# Nanobody mutations against a Ligilactobacillus salivarius glycosyltransferase

The starting nanobody covered a surface of exposed strands, helix ends and aspartate-rich loops on a glycosyltransferase family A protein from Ligilactobacillus salivarius. The target sequence may represent only one domain. Every structure and binding outcome below was computed, and none was measured.

Target: MEGKISVIVLAHGDEKELIRCVDRILNQNYKDYELVVVSTYRNLELEEKANNNDLMTLYVRDVDKLEELRAYALNKADGDRVLFVEPNDFLIDE

Starting nanobody: QVQLVESGGGLVQAEGSLRLSCLVSGDIFPRSAMGWYRQAPGKQREFVARIWGDGSIRYADSVRGRFTISKDNSKKTLYLQMGSLQPEDTAVYYCRLTKGGEYWGQGTQVTVSS

In silico complex, binder last:
């Protein structure tokens, strides 16, 4: 196995865009990844998604700076490679 | 809720061996990563070994060839077999698992004397 990919989503914007981004990632046909979501706020829908999907782990980190959020997410990622996805971005393939 | 309890730590001479166990209460997702981390005094917690639900394994470079991670799903137990131990392996060893969020055990002390 070449390695695992950590898809990282940093939640610092619109809730609806974040949820849509998470759903599209979780619906990908390629399943050999983990999804790491780091949010600056608690979100019950995200918590439910993480609890019901073994690919997703949710962290809540109340910080002001994006650089700190990125560093936190990198420290938590378990994969061999990382891919940051903005809430408005999507992976090319499903 | 998921709880993790580590055991098996202790004092051992250099070149010795120890086997750590991590008992997991609750459900384990098939694709969830489980792993071992360690923290020496005055240092940041560092990755040691990881096993995914599909059996894929990764080791930190510093332990490759000396440590073996495994799990027994029927006993809900994660293991770390540590061989050829050196003083720099002295640390508190933590079990980690993700299920919705991140879970850590309380840690077990491993001390390697010369």
């Amino acid at each position: 196995m070449e390695g695992k990919i950590s898809v990282i989503v940093l939640a610092h914007g619109d809730e609806k865009e974040l949820i849509r981004c998470v759903d599209r990632i979780l619906n990908q046909n390629y399943k050999d990844y983990e999804l790491v979501v780091v949010s600056t706020y608690r979100n019950l829908e995200l918590e439910e998604k993480a609890n019901n999907n073994d690919l997703m782990t949710l962290y809540v980190r109340d910080v002001d700076k994006l650089e700190e959020l990125r560093a936190y997410a990198l420290n938590k990622a378990d994969g061999d490679r990382v891919l940051f996805v903005e809430p408005n971005d999507f992976l090319i393939d499903e | 809720q998921v709880q993790l309890v580590e055991s098996g730590g202790g004092l051992v001479q250099a070149e010795g061996s120890l086997r750590l166990s991590c008992l997991v209460s609750g459900d384990i997702f098939p694709r969830s990563a489980m792993g071992w981390y360690r923290q020496a005094p005055g240092k940041q917690r560092e990755f040691v070994a990881r096993i995914w639900g599909d059996g894929s394994i990764r080791y930190a470079d510093s332990v490759r060839g000396r440590f073996t991670i495994s799990k027994d799903n029927s006993k809900k137990t994660l293991y770390l077999q540590m061989g050829s131990l050196q003083p720099e392996d002295t640390a508190v060893y933590y079990c980690r698992l993700t299920k919705g969020g991140e879970y850590w055990g309380q840690g077990t002390q491993v001390t390697v004397s010369s």

Numbering runs sequentially along each chain rather than by an antibody scheme, and all mutations were in the binder. Initially, CDR1 lay near target Asp54, CDR2 faced target Lys4, Asp78 and Asp80, and CDR3 met the strand carrying target Thr57, Leu58 and Tyr59. A script chose the mutations, applying each set to the best design so far.

## Arg96Leu

Arg96Leu ranked far lower than the starting design. In CDR3, the arginine had formed a hydrogen bond with target Tyr59 and a salt bridge with target Asp78. Leucine can make neither, which probably explains why no reliable complex was predicted.

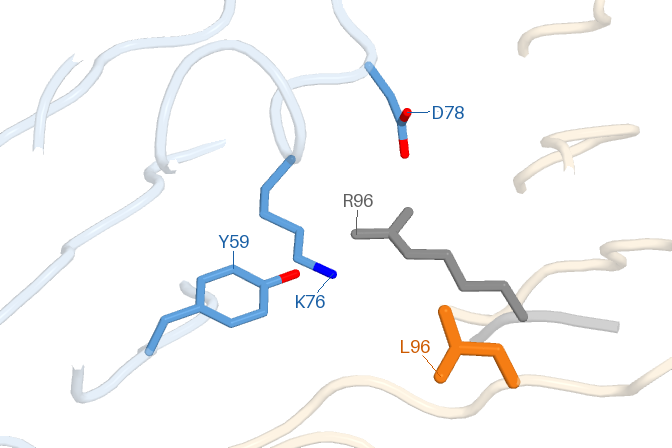
Arg96Leu near target Tyr59, Lys76 and Asp78, with the old side chain gray, the new one orange and target residues blue. In every panel, a dashed line is a polar contact in that particular model; the discussion ignores those that don't recur across predictions.

## Arg31Asn + Ala33Ser + Met34Val + Gly101Phe

With Arg31Asn + Ala33Ser + Met34Val + Gly101Phe, the candidate ranked higher and became the best design so far. In CDR3, Gly101 had only grazed the target, whereas phenylalanine packed against target Glu47, Ala50, Asn51 and Leu58, between a helix and a strand.

In CDR1, Asn31 gave up the arginine's hydrogen bonds to target Lys31 and Asp54, and neither Ser33 nor Val34 made lasting contact. Binder Arg50 and Trp52 gained polar contacts with target Glu34. The added ring was a plausible source of the gain, but its contribution was not isolated.

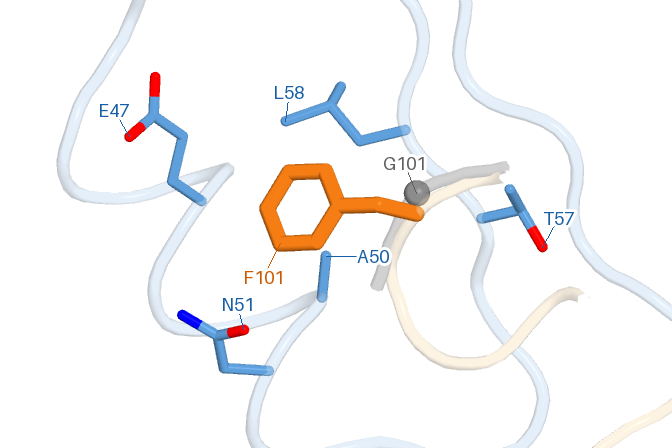
Gly101Phe beside target Glu47, Ala50, Asn51, Thr57 and Leu58.

## Ser56Arg + Arg96Leu + Gly100Ile + Glu102Thr

Ser56Arg + Arg96Leu + Gly100Ile + Glu102Thr ranked far lower, with no dependable binding mode. Binder Ser56 had contributed little, but Gly100 had made backbone hydrogen bonds with target Met56 and Leu58, and Glu102 a salt bridge with target Lys76. Arg96Leu, already damaging alone, may have been enough to cause the drop.

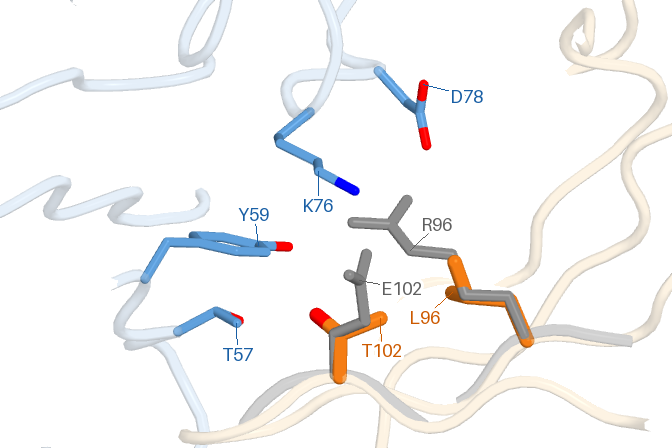
Glu102Thr and Arg96Leu overlaid on the earlier design's pose, near target Tyr59, Lys76 and Asp78.

## Arg58Phe + Arg96Lys + Gly100Pro + Phe101His

The candidate carrying Arg58Phe + Arg96Lys + Gly100Pro + Phe101His also ranked far lower, and its placement was uncertain. Phenylalanine could not reproduce the salt bridge from CDR2 Arg58 to target Asp80. In CDR3, lysine offered fewer hydrogen-bond donors than arginine, proline restricted the backbone, and histidine made the packing ring more polar. Their effects could not be separated.

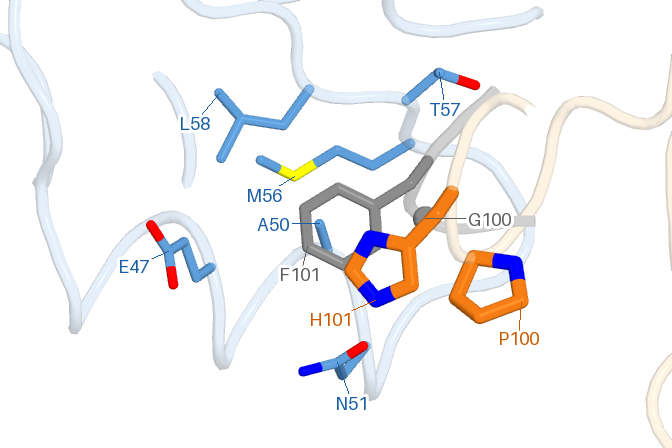
Phe101His and Gly100Pro overlaid on the earlier design's pose, near target Ala50, Asn51, Met56 and Leu58.

## Arg58Lys + Gly100Pro

Arg58Lys + Gly100Pro ranked far lower and yielded no credible complex. Lysine preserved the positive charge facing target Asp80. Proline, however, lacks a backbone amide hydrogen, so it was the likelier problem at a position that had paired with the backbone of target Met56 and Leu58.

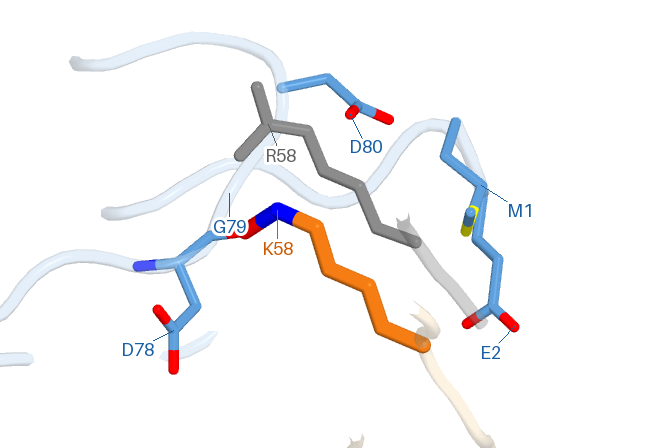
Arg58Lys beside target Asp78, Gly79 and Asp80.

## Asp54Asn + Ile57Met + Arg58Lys + Gly100Ser

Ranking was lower for Asp54Asn + Ile57Met + Arg58Lys + Gly100Ser, and the binder shifted on the target. Binder Lys58 kept the salt bridge to target Asp80, supporting the suspicion about proline. Ser100 lost the backbone pairing and instead contacted target Glu47 and Asn51. In CDR2, Asn54 gave up a salt bridge to target Lys4, while Met57, like the isoleucine, made no stable contact.

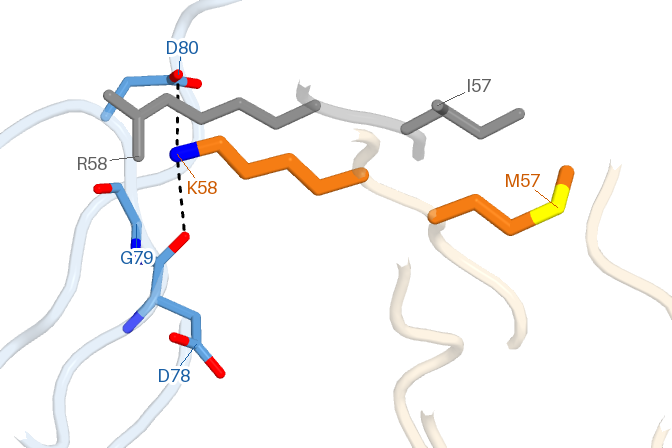
Arg58Lys and Ile57Met, shown with target Asp78, Gly79 and Asp80.

## Asn31His + Trp52Phe + Thr98Ala + Lys99Gln

Asn31His + Trp52Phe + Thr98Ala + Lys99Gln ranked far lower, without a reliable pose. Binder Asn31 had been peripheral, but Trp52 had packed against target Lys4, Glu34, Asp78 and Gly79 and hydrogen-bonded to Glu34, a bond phenylalanine cannot make. In CDR3, Thr98 had rested on target Thr57, and Lys99 had paired with target Asp54. Several losses may have added up.

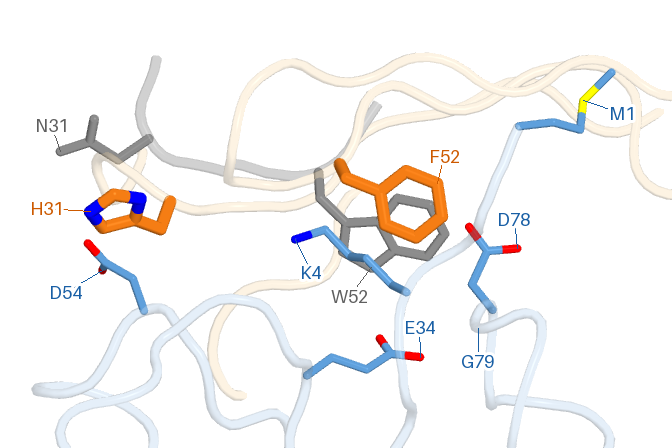
Trp52Phe and Asn31His, shown with target Lys4, Glu34, Asp54 and Asp78.

## Thr98Leu + Phe101Tyr

The pair Thr98Leu + Phe101Tyr ranked lower. Leucine only brushed target Thr57, on which threonine had packed. Tyrosine exchanged the phenylalanine's broad packing for a hydrogen bond to target Glu47, and binder Gly100 lost its bond to target Met56. CDR3 appeared to fit less closely.

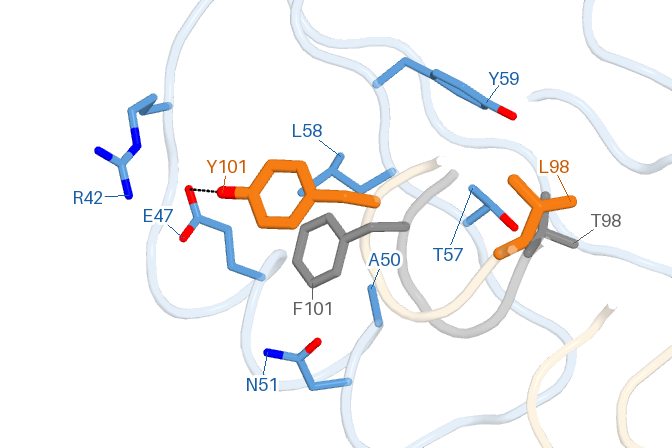
Phe101Tyr and Thr98Leu near target Glu47, Ala50, Thr57 and Leu58.

## Arg50Asn + Ile57Val + Thr98Trp + Gly100Ser

Arg50Asn + Ile57Val + Thr98Trp + Gly100Ser ranked far lower, and the binder could not be placed with confidence. Neutral asparagine could not replace the salt bridges from CDR2 Arg50 to target Glu34 and Asp78. Tryptophan and serine added bulk where CDR3 met the target strand, possibly crowding it. Binder Ile57 had no regular contact to lose.

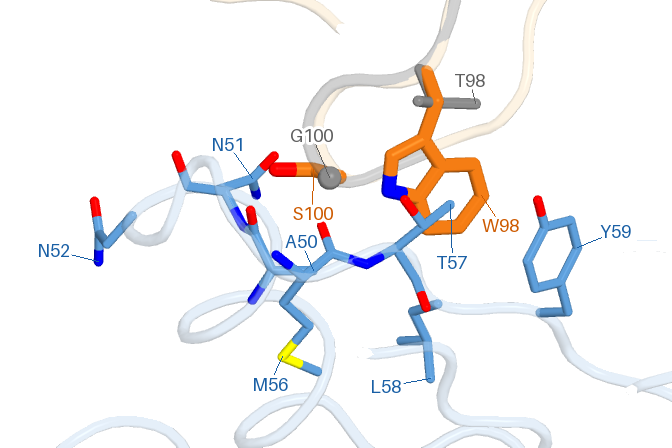
Thr98Trp and Gly100Ser overlaid on the earlier design's pose, near target Met56, Thr57, Leu58 and Tyr59.

## Ile57Tyr + Gly100Tyr

Combining Ile57Tyr + Gly100Tyr gave a candidate that ranked far lower and had no convincing pose. Binder position 57 had lain outside the interface, whereas Gly100 had bonded directly to the target backbone. A large ring there probably obstructed that close approach, although Tyr57 may also have contributed.

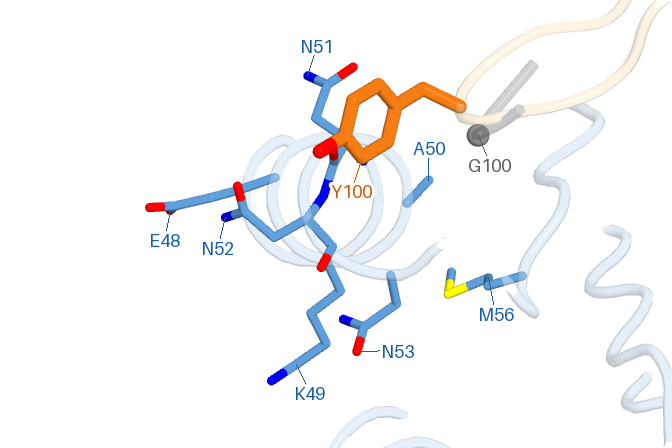
Gly100Tyr overlaid on the earlier design's pose, near target Ala50, Asn51 and Met56.

## Trp52Ser

On its own, Trp52Ser ranked far lower, with no trustworthy complex. Serine can form hydrogen bonds but is too small to cover the patch between target Lys4 and Asp78 as the indole had. This suggested that CDR2 needed a broad packing surface here.

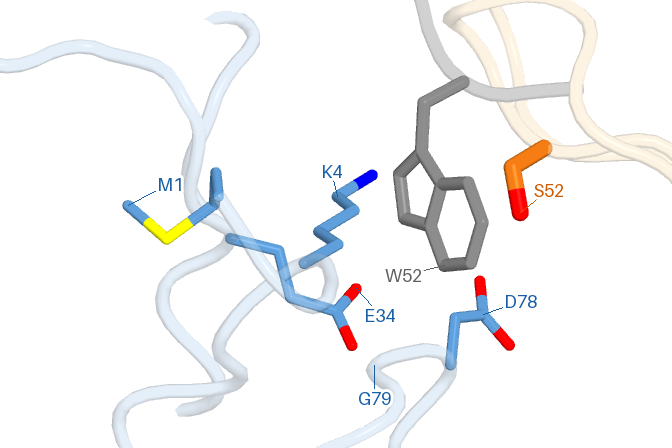
Trp52Ser beside target Lys4, Glu34, Asp78 and Gly79.

## Asn31Asp

Asn31Asp left the ranking essentially unchanged and was not retained. The asparagine had scarcely reached target Asp54. Aspartate placed a like charge near that residue, and binder Phe101 lost contact with target Ala50, but neither change mattered noticeably. This edge of CDR1 seemed to contribute little.

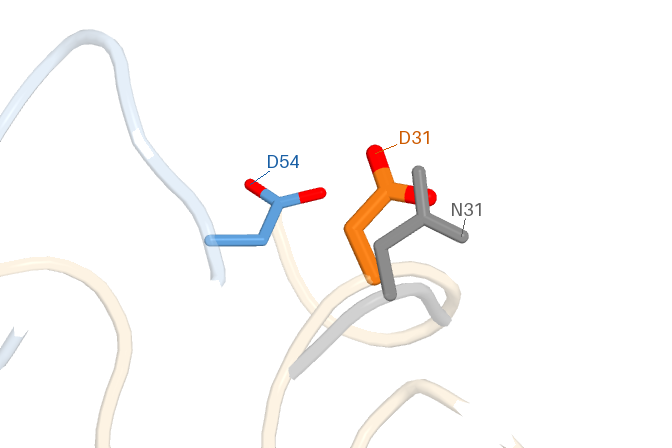
Asn31Asp beside target Asp54.

## Phe101Tyr

Tested alone, Phe101Tyr ranked lower. Tyrosine again hydrogen-bonded to target Glu47, and it packed against that residue and target Val60, but it left target Ala50, Asn51 and Leu58. Binder Asp54 also lost its salt bridge to target Lys4. The hydroxyl apparently drew the ring out of a more favorable packing position.

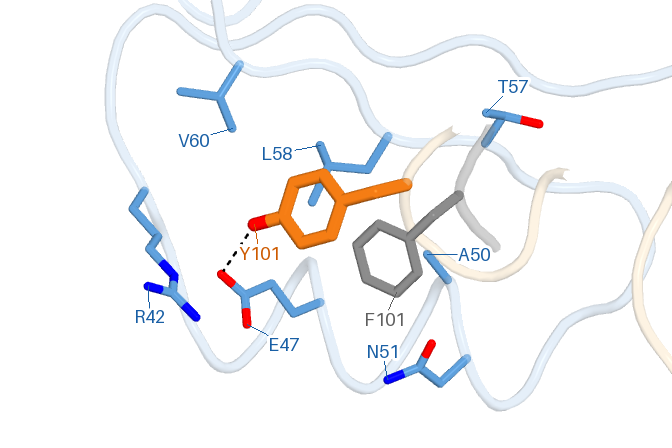
Phe101Tyr among target Glu47, Ala50, Asn51, Leu58 and Val60.

## Trp52Gln + Gly100Leu

Trp52Gln + Gly100Leu ranked far lower and produced no well-defined complex. Glutamine removed the aromatic face that had covered target Lys4 and Asp78, while leucine added bulk at the backbone pairing with target Met56 and Leu58. Either could have been responsible.

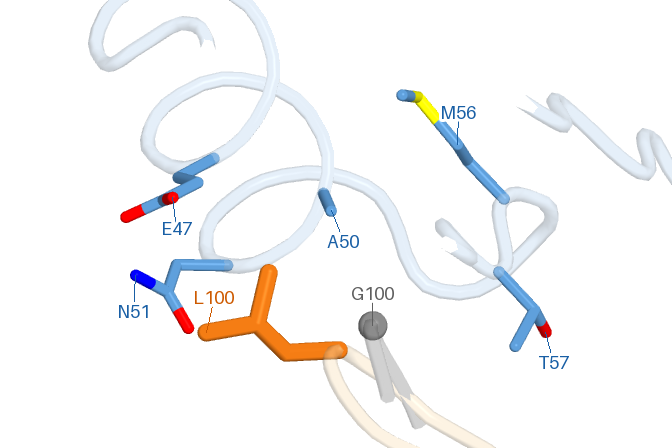
Gly100Leu overlaid on the earlier design's pose, near target Ala50, Asn51, Met56 and Thr57.

## Arg50Asn + Trp52Leu + Ser56Gly + Phe101Thr

A far lower ranking followed Arg50Asn + Trp52Leu + Ser56Gly + Phe101Thr, again without a dependable pose. Binder Ser56 had made only marginal contact. The other mutations removed a charge partner and a ring from target Asp78, and another ring from target Leu58, probably weakening both sides of the modelled interface.

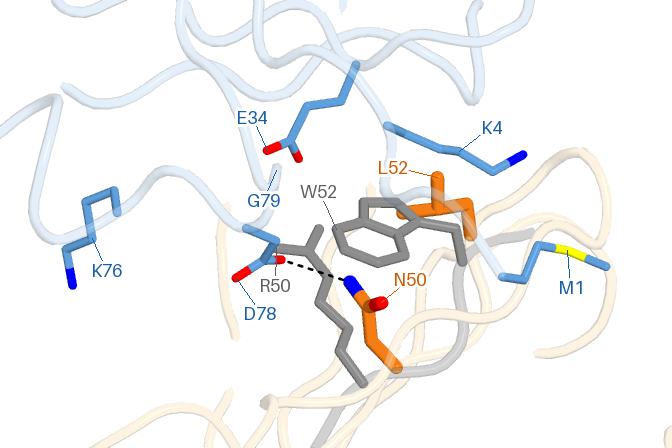
Trp52Leu and Arg50Asn near target Lys4, Glu34, Asp78 and Gly79.

## Ile57Val

Ile57Val ranked higher and became the best design so far. Neither residue at this CDR2 position made steady contact with the target. Binder Tyr37 and Phe47 lost contacts with target Asp78, and binder Arg50 lost its salt bridge to target Glu34, so the contacts did not explain the gain.

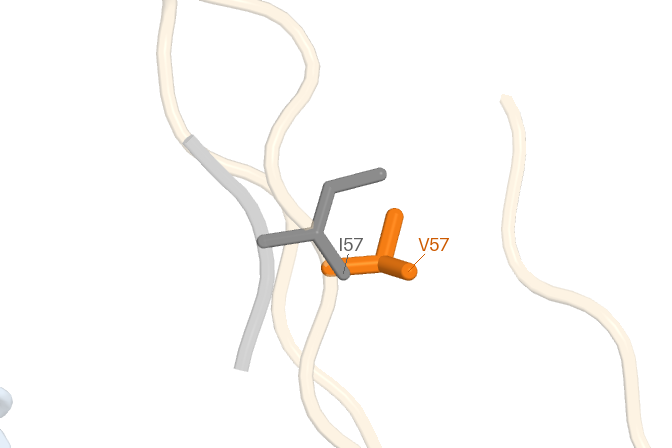
Ile57Val, with no target residue close enough to be drawn.

## Arg58His + Glu102Trp

Against the Val57 design, Arg58His + Glu102Trp ranked far lower and lacked a reliable pose. Binder Arg58 had paired with target Asp80, and binder Glu102 with target Lys76 while packing on target Tyr59. Histidine is mostly uncharged and tryptophan is neutral and bulky, so losing both salt bridges was a likely cause.

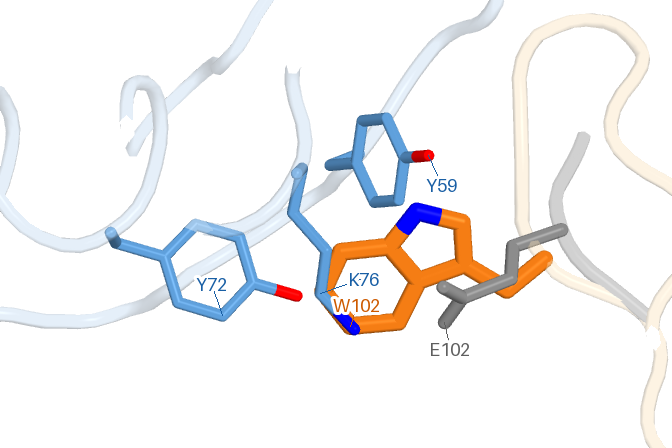
Glu102Trp overlaid on the earlier design's pose, near target Tyr59, Tyr72 and Lys76.

## Trp52Tyr + Ser56Arg

Trp52Tyr + Ser56Arg ranked higher and was retained. Tyrosine preserved the aromatic packing on target Lys4 and Asp78 and added a hydrogen bond to the Asp78 backbone. Where serine had only grazed target Lys4, arginine formed a salt bridge with target Asp32, despite lying near the like-charged lysine. Either or both could have produced the gain.

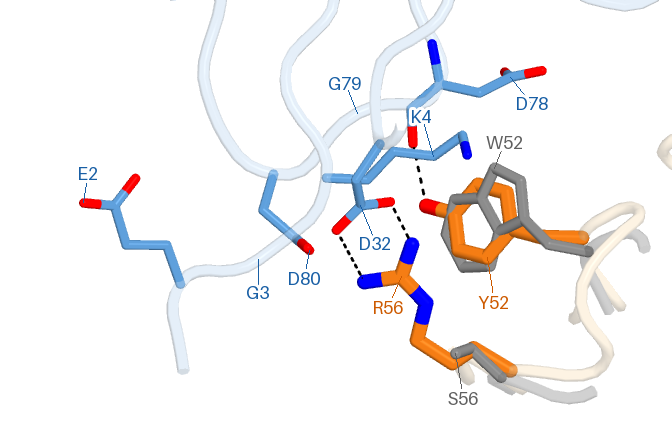
Trp52Tyr and Ser56Arg near target Lys4, Asp32, Asp78 and Gly79.

## The resulting design and the target's preferences

The best design overall carried Arg31Asn + Ala33Ser + Met34Val + Trp52Tyr + Ser56Arg + Ile57Val + Gly101Phe. It ranked far higher than the start, and its interface was predicted with moderate confidence.

Final nanobody: QVQLVESGGGLVQAEGSLRLSCLVSGDIFPNSSVGWYRQAPGKQREFVARIYGDGRVRYADSVRGRFTISKDNSKKTLYLQMGSLQPEDTAVYYCRLTKGFEYWGQGTQVTVSS

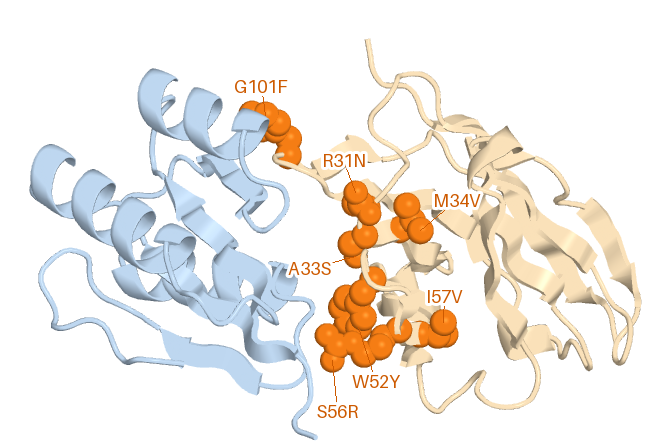
The final complex, with the target pale blue, the binder pale orange and side chains that differ from the start as orange spheres.

The predictions favored positive side chains facing the target's acidic loops: binder Arg50 and Arg96 at target Asp78, Arg58 at target Asp80, and Arg56 at target Asp32. Of these, only Arg96 was tested alone. Binder position 52 suited an aromatic ring able to donate a hydrogen bond, lying over target Lys4 and Asp78. Valine was preferred to isoleucine at binder position 57, for no evident reason.

Along the target strand, the predictions favored a close-fitting CDR3. Binder Thr98 packed on target Thr57, Gly100 paired with the backbone of target Met56 and Leu58, Phe101 lay against target Ala50, Asn51 and Leu58, and acidic Glu102 met target Lys76.

The changes to avoid, on these predictions, were leucine at binder position 96, a small side chain at 52 and a hydroxyl on the ring at 101. Every candidate that replaced Gly100 or neutralized Arg50, Arg58 or Glu102 also ranked lower, although each carried other mutations as well.